The site on this RelE/ParE family toxin, from a type II toxin-antitoxin system of an unclassified Brevundimonas, poses a mixed chemical problem. Its helices set hydrophobic side chains among arginines and a glutamate, next to a strand and the amino terminus. A binder has to cover the nonpolar surface without leaving buried polar groups unpaired.

Target sequence: MPLRLVVAPLAQSQIDVILRTSTVDFGEAAGARYRMLLASAFRLLAEHPTHAVSRSLSLDHETVRLFHLRHARHLMTPRDRVASPRHVIAYRHDDLRIEIAQVLHDRMDIPARLR

Starting nanobody (VHH): QVQLQESGGGLVQAGGSLRLSCAASGRTDGINAMGWFRQAPGKEREFVAAIGWISGRTNYADSVKGRFTISRDNAKNTVYLQMNSLKPEDTAVYYCAAARLTVNFREEEYWGQGTQVTVSS

Predicted starting complex, target first:
């Protein structure tokens, strides 16, 4: 079975902002496609928490993994595909569950945001 | 909102084979894994095998490794369990299970009604 998925409160807040912004800037259909992209990426990571395209980032007291949403585009049908996703999923996992810790724009200083 | 229908159970002699099927219907978008559990009389339900819906990664209980093979047909939303070299200890009700992740990031778990497998000596 895939790992149990938990979306941390900070990540949920970040997701809400991302989806709202996508809807405002590009319409309801674009927002819906971005939501589906996030869900597809979370499903993939729950199945493969150490997916080959994800990367480890070592912090003082923990290791966090990073997965750029561009690598989940192919999970969507062409009709539903997001053209240029700009966000990175920061997550942790153990043997039982995966936690989505943050969802950050790829232009941010990601190590600084994870401290 | 996902319905799971098992088939393929029955009576078989020890050393024999059976193939179970489980078809998912309803709100099948977002299924990310399907698998099999079993429950023998007087015992707790135990994990048998699972397969990931995106990658096809498989997992097996130690008691069935090398004898059972799980496979999938994503176009039909169907999972199969090929059970070879069956033992009387494999006698149980076999339950199909599915894990689904919604677009609102909620986990959901669904179960079939079960199919009886009986292995006679």
């Amino acid at each position: 079975m895939p790992l149990r998925l938990v979306v941390a409160p900070l990540a949920q807040s970040q997701i809400d902002v991302i989806l709202r912004t996508s809807t405002v800037d590009f319409g309801e259909a674009a927002g819906a496609r971005y939501r589906m992209l996030l869900a597809s990426a979370f499903r993939l990571l729950a199945e493969h928490p150490t997916h080959a395209v994800s990367r480890s980032l070592s912090l003082d007291h923990e290791t966090v993994r990073l997965f750029h949403l561009r690598h989940a585009r192919h999970l969507m049908t062409p009709r539903d595909r997001v053209a240029s996703p700009r966000h990175v999923i920061a997550y942790r996992h153990d043997d039982l569950r995966i936690e989505i810790a943050q969802v950050l724009h790829d232009r941010m200083d990601i190590p600084a945001r994870l401290r | 909102q996902v319905q799971l229908q098992e088939s393929g159970g029955g009576l078989v002699q020890a050393g024999g084979s059976l193939r179970l099927s489980c078809a998912a219907s309803g709100r099948t978008d977002g299924i990310n894994a399907m698998g099999w559990f079993r429950q023998a009389p007087g015992k707790e339900r135990e994990f048998v095998a699972a397969i990931g819906w995106i990658s096809g990664r498989t997992n097996y209980a130690d008691s069935v490794k090398g004898r059972f093979t799980i496979s999938r047909d994503n176009a039909k939303n169907t999972v199969y369990l090929q059970m070879n070299s069956l033992k009387p200890e494999d006698t149980a009700v076999y339950y199909c299970a599915a894990a689904r992740l919604t677009v609102n990031f909620r986990e959901e778990e669904y179960w079939g009604q079960g199919t009886q497998v009986t292995v006679s000596s």

Numbering runs sequentially along each chain, not by an antibody scheme. All structures and binding outcomes here are computational predictions, not measurements. Each design is compared with the template, the best sequence so far.

## Design 1: R57W

Arg57, in the binder's CDR2, rests against target His48. Under R57W, interaction is predicted to be disfavoured. The variant cannot be placed reliably, but a rigid indole may fit less easily than a flexible arginine.

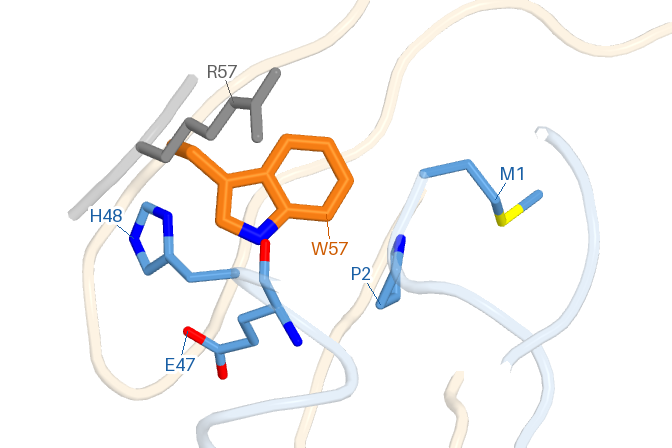
R57W, with the old side chain gray, the new one orange, and target Met1, Pro2, Glu47 and His48 blue. These views use one predicted model apiece and draw its polar contacts as dashes; the text counts only contacts that most of the models share.

## Design 2: S55D+F105L

Binder Ser55 hydrogen-bonds to target Glu47 and His48, while Phe105 in CDR3 covers target Ile15, Leu38, Ala39 and Phe42. The predicted outcome for engagement is a loss. Aspartate could repel Glu47 and leucine could underfill the patch; this pair cannot separate the effects.

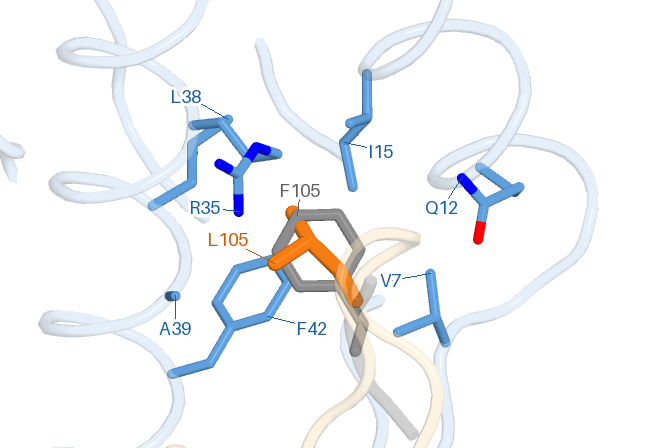
F105L among target Ile15, Leu38, Ala39 and Phe42.

## Design 3: A50L

Ala50 in CDR2 lies against target Met1. With A50L in place, predicted binding falls sharply. No dependable pose emerges, though the likely reading is that there is room for a methyl group and not for leucine.

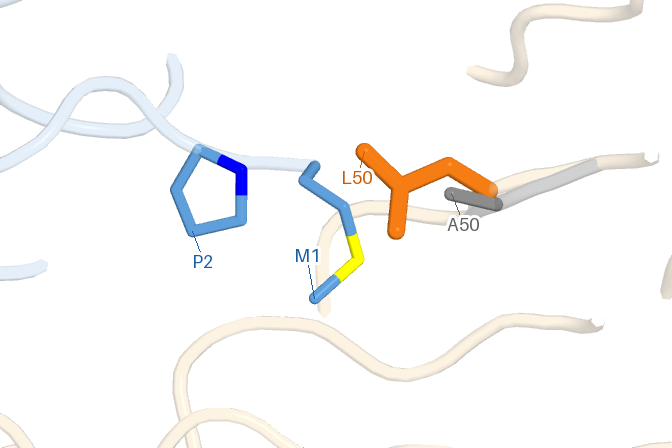
A50L laid onto the earlier design's pose, beside target Met1 and Pro2.

## Design 4: T102V

Thr102 in CDR3 only grazes target Ala39. For the modelled interaction, T102V is unfavourable. Valine keeps the shape but removes the hydroxyl; so marginal a contact does not explain the loss.

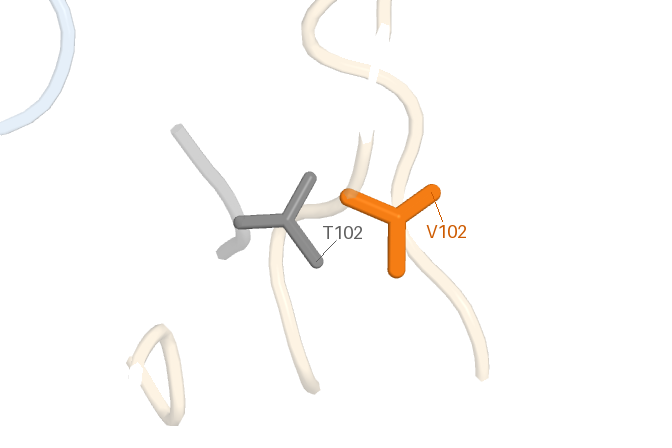
T102V, with no target residue near enough to be drawn.

## Design 5: F105L

Here binder Phe105, over target Ile15, Leu38, Ala39 and Phe42, changes alone. F105L is predicted to be affinity-lowering. Leucine is still hydrophobic, so the patch probably needs the ring's breadth. This change could also account for the loss in design 2.

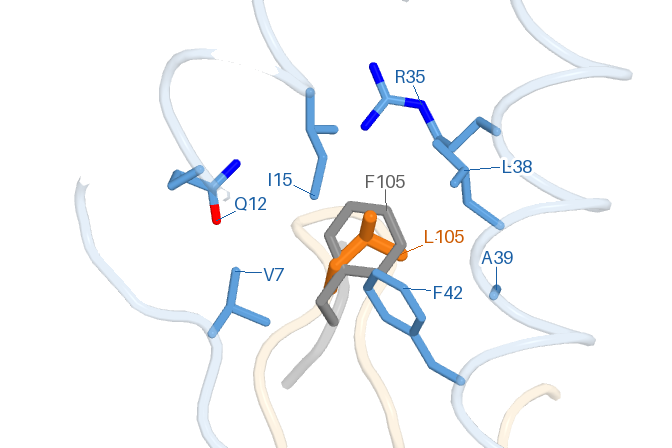
F105L with target Val7, Ile15, Leu38, Ala39 and Phe42.

## Design 6: R100E+V103I

In CDR3, Arg100 has no persistent target contact, while Val103 meets target Arg35 through packing and a backbone hydrogen bond. Under R100E+V103I, interaction is expected to be disfavoured. Charge reversal might disturb the loop, or the extra carbon might crowd Arg35.

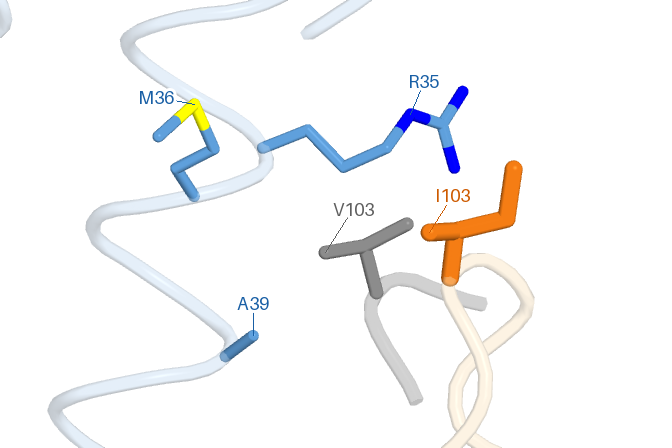
V103I beside target Arg35, Met36 and Ala39.

## Design 7: S55H+G56P+N104D

Binder Ser55 bonds to target Glu47 and His48, its neighbour Gly56 brushes Glu47, and binder Asn104 hydrogen-bonds to target Arg35. The computed outcome is a large loss, with no trustworthy pose. Proline is a suspect, since it restricts the backbone and lacks an amide hydrogen, but it is not isolated.

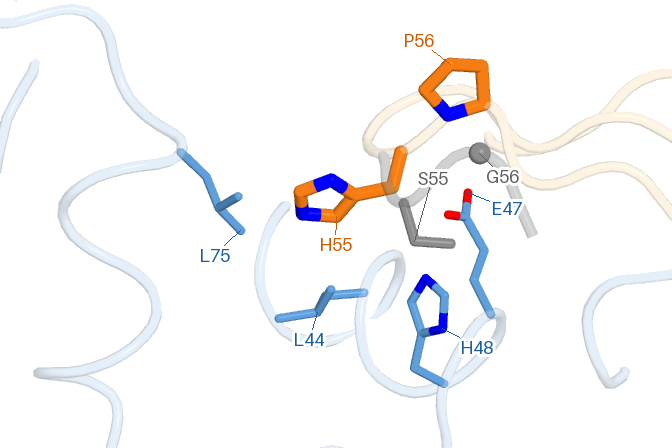
S55H+G56P near target Leu44, Glu47, His48 and Leu75.

## Design 8: I54V+S55N+N104K

Binder Ile54 leans on target Arg43 and, like Ser55, makes a backbone hydrogen bond to target Glu47; binder Asn104 bonds to target Arg35. With these changes in place, predicted binding falls. Lysine beside arginine invites repulsion and valine offers less packing surface, and either may contribute.

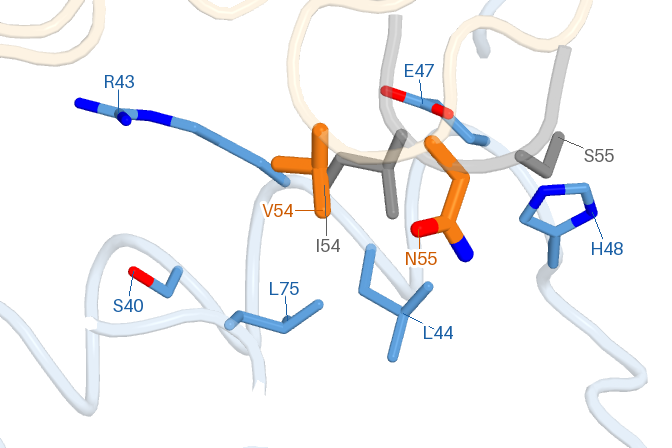
I54V+S55N near target Arg43, Leu44, Glu47 and His48.

## Design 9: N32Q

Asn32 in CDR1 sits against target Arg43. On modelled binding, N32Q has essentially no effect. The longer glutamine also reaches target Pro2, but binder Ala50 leaves target Met1 and binder Ser55 loses its hydrogen bond to target His48. Gain and loss may cancel, and the starting sequence remains the template.

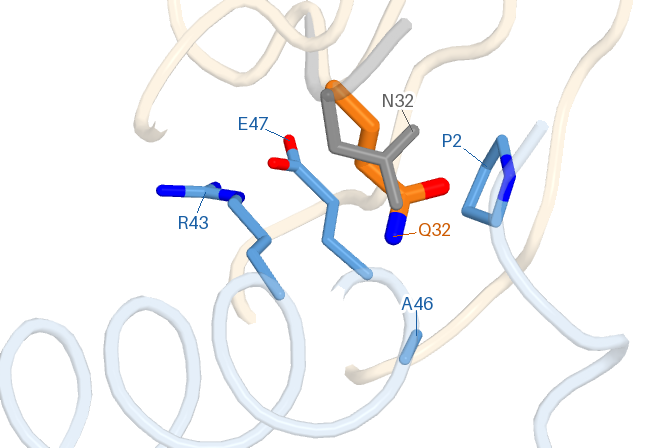
N32Q with target Pro2, Arg43, Ala46 and Glu47.

## Design 10: G52H

Gly52 in CDR2 makes only glancing contact with target Glu47. G52H is computed to be affinity-lowering. Its geometry is uncertain, but an imidazole may not fit where the loop approaches the target.

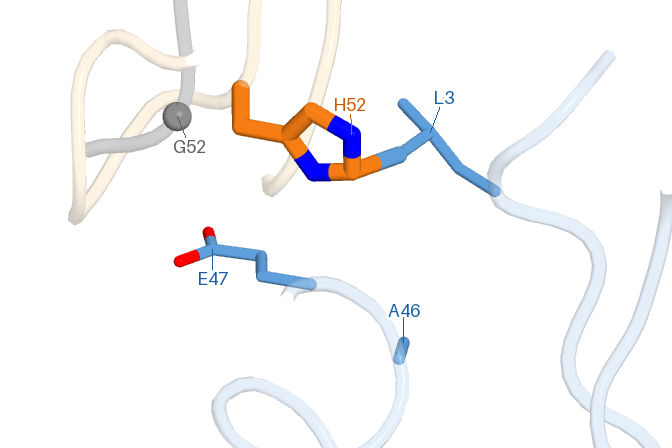
G52H near target Leu3, Ala46 and Glu47.

## Design 11: G30R+N32Q+W53K

In CDR1, Gly30 skims target Arg43 and Asn32 packs against it; Trp53 in CDR2 lightly touches target Glu47. Under this variant, interaction is predicted to be disfavoured. N32Q alone is neutral, which points towards the other changes, perhaps through added positive charge near Arg43.

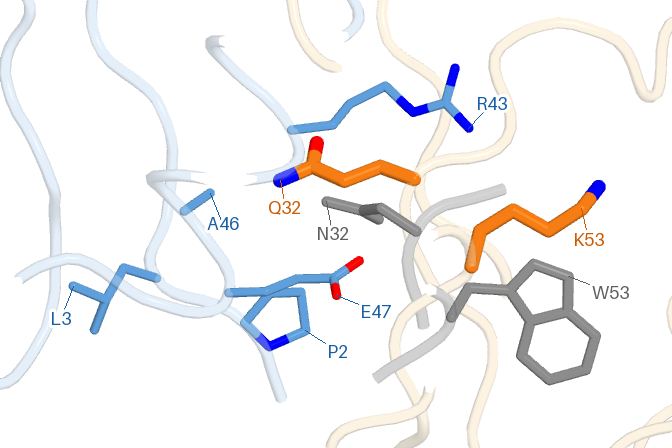
N32Q+W53K with target Pro2, Arg43 and Glu47.

## Design 12: S55V+G56S

Binder Ser55 hydrogen-bonds to target Glu47 and His48, with binder Gly56 at the fringe of Glu47. The predicted outcome of S55V+G56S is a large improvement, and it becomes the template.

Val55 packs against Glu47 and His48 and keeps its backbone bond to Glu47, which now also takes backbone bonds from binder Ser56 and Arg57. In CDR3, Leu101 gains a backbone bond to target Arg43, while Val103 loses its own to target Arg35. Apparently the hydroxyl at 55 is dispensable when the main chain can satisfy the glutamate.

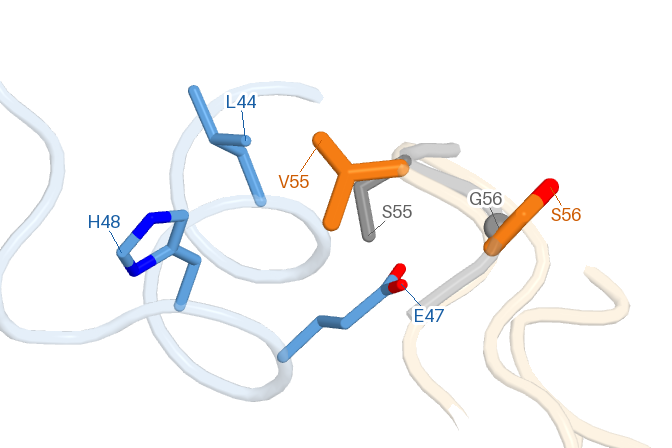
S55V+G56S beside target Leu44, Glu47 and His48.

## Design 13: S56G

Binder Ser56, which bonds to target Glu47 through its backbone, returns to glycine. With S56G in place, predicted binding rises, giving a new template. The bond survives, and glycine may adopt the turn with less strain. Only S55V now differs from the start, so valine earns the credit for the preceding gain.

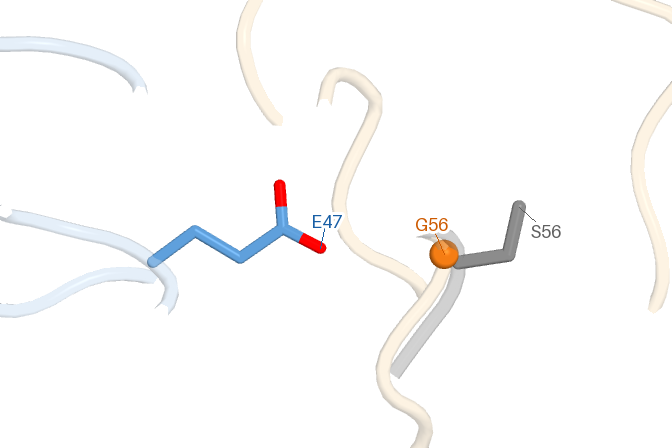
S56G beside target Glu47.

## Design 14: V55S+A99E

Binder Val55 packs against target Glu47 and His48, while Ala99 in CDR3 scarcely reaches target Met1 and Pro2. For modelled binding, V55S+A99E is strongly unfavourable. Giving up valine is a plausible cause in itself, so this says little about glutamate at 99.

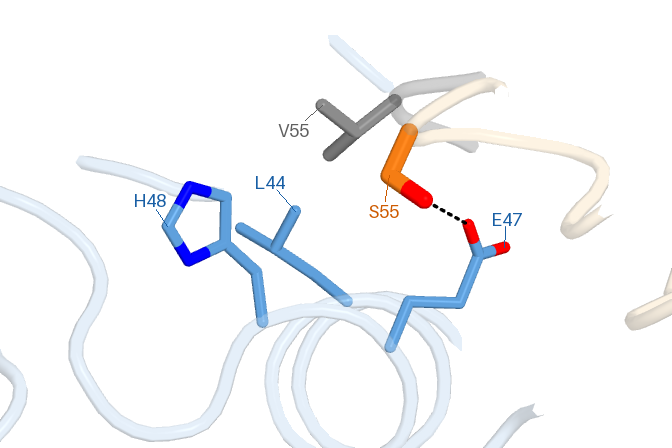
V55S beside target Leu44, Glu47 and His48.

## Design 15: N32K+N59W+A99E

Binder Asn32 contacts target Arg43. Asn59 in CDR2 and Ala99 in CDR3 just reach target Met1, and Ala99 also skirts target Pro2. N32K+N59W+A99E is predicted to be affinity-enhancing, and all three changes enter the template.

Lys32 retains Arg43, adds Pro2 and hydrogen-bonds to the backbone of target Leu3. Trp59 covers Met1 and Pro2, and Glu99 packs against Met1. Binder Arg57 shifts from target His48 to Glu47, and binder Glu107 stops packing against target Leu5. The larger side chains probably help by enclosing the target's amino terminus, though none can be credited individually.

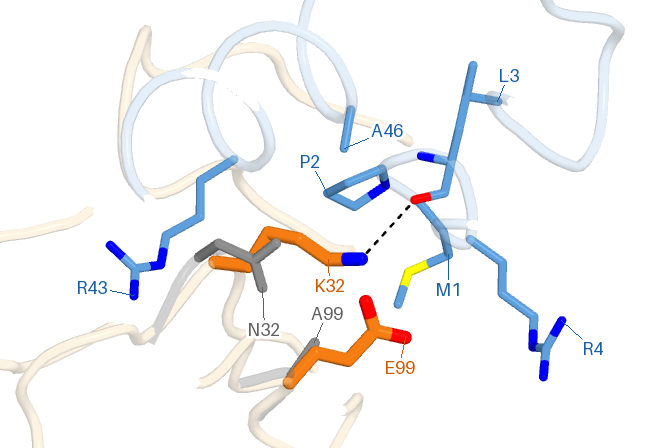
N32K+A99E with target Met1, Pro2, Leu3 and Arg43.

## Design 16: I54L+G56P

Binder Ile54 now lies against target Arg43, Leu44 and Leu75, and both it and Gly56 make backbone bonds to target Glu47. Under I54L+G56P, interaction is predicted to be strongly disfavoured.

Leu54 keeps the same partners, but Pro56 has no stable contact, binder Arg57 loses its backbone bond and packing with Glu47, and binder Val103 leaves target Met36. Proline cannot donate a backbone hydrogen bond, making it the likelier cause, although leucine is not tested alone.

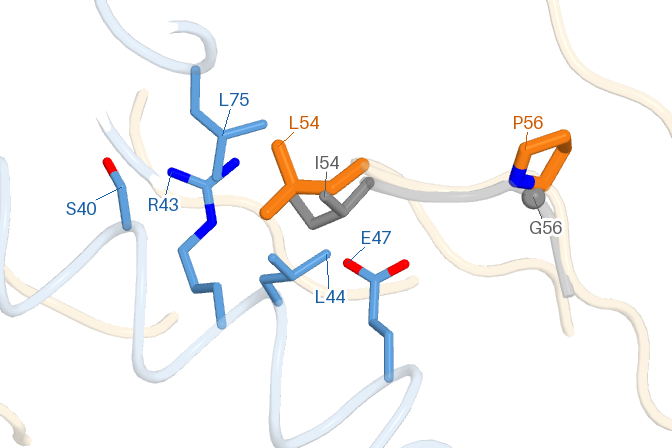
I54L+G56P near target Arg43, Leu44, Glu47 and Leu75.

## Design 17: G52S+V55P+L101F

Binder Gly52 grazes target Glu47, to which binder Val55 makes a backbone bond. Leu101 in CDR3 nestles against target Leu5, Phe42 and Arg43. The expected outcome for engagement is a large loss, and the complex cannot be modelled with confidence. Proline would remove a donor, while serine or phenylalanine could crowd its surroundings.

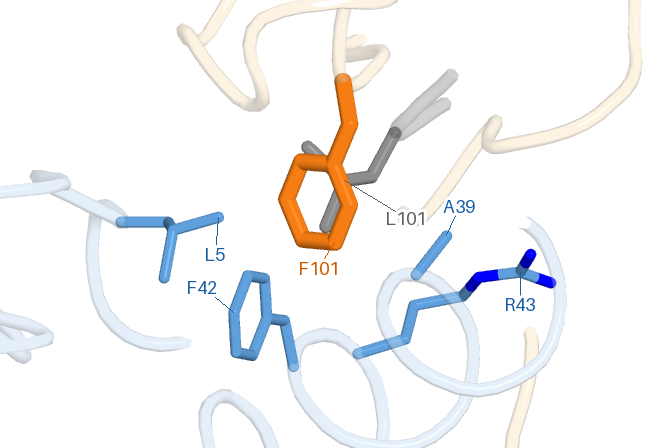
L101F among target Leu5, Ala39, Phe42 and Arg43.

## What the predictions favour

The best overall is design 15, carrying N32K+S55V+N59W+A99E. It is predicted to bind far better than the start, with a confidently modelled interface.

Final sequence: QVQLQESGGGLVQAGGSLRLSCAASGRTDGIKAMGWFRQAPGKEREFVAAIGWIVGRTWYADSVKGRFTISRDNAKNTVYLQMNSLKPEDTAVYYCAAERLTVNFREEEYWGQGTQVTVSS

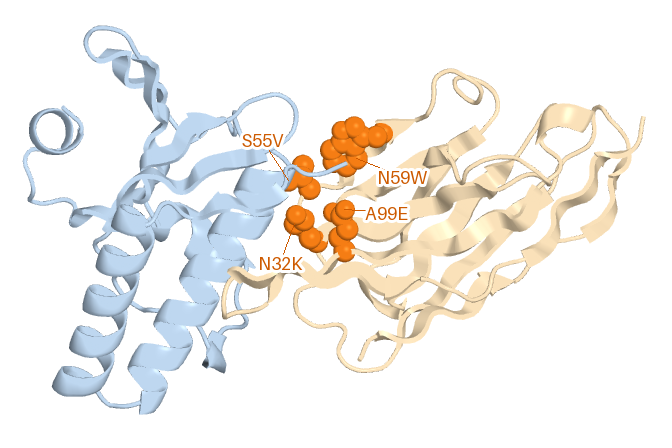
The final complex, with the target pale blue, the binder pale orange and side chains that differ from the start as orange spheres.

The predictions favour a CDR2 whose backbone, from Trp53 to Arg57, hydrogen-bonds to target Glu47. Valine at 55 is the clearest single gain, glycine beats serine at 56, and Ile54 supplies hydrophobic packing against target Leu44 and Leu75. Around the target's amino terminus, they favour the longer Lys32, Trp59 and Glu99 as a set, with a small residue at binder position 50.

In CDR3, they favour an aromatic Phe105 over the helical hydrophobic patch. The best model also retains aliphatic Leu101 and Val103, with polar Asn104 bonding to target Arg35 and Glu107 to the backbone of target Leu5.

They argue against bulk at binder positions 50 and 52, tryptophan at 57, valine at 102 and leucine at 105. Proline at 55 or 56 appears only alongside other changes, but always with a large predicted loss, so those backbone amides are best left available to target Glu47.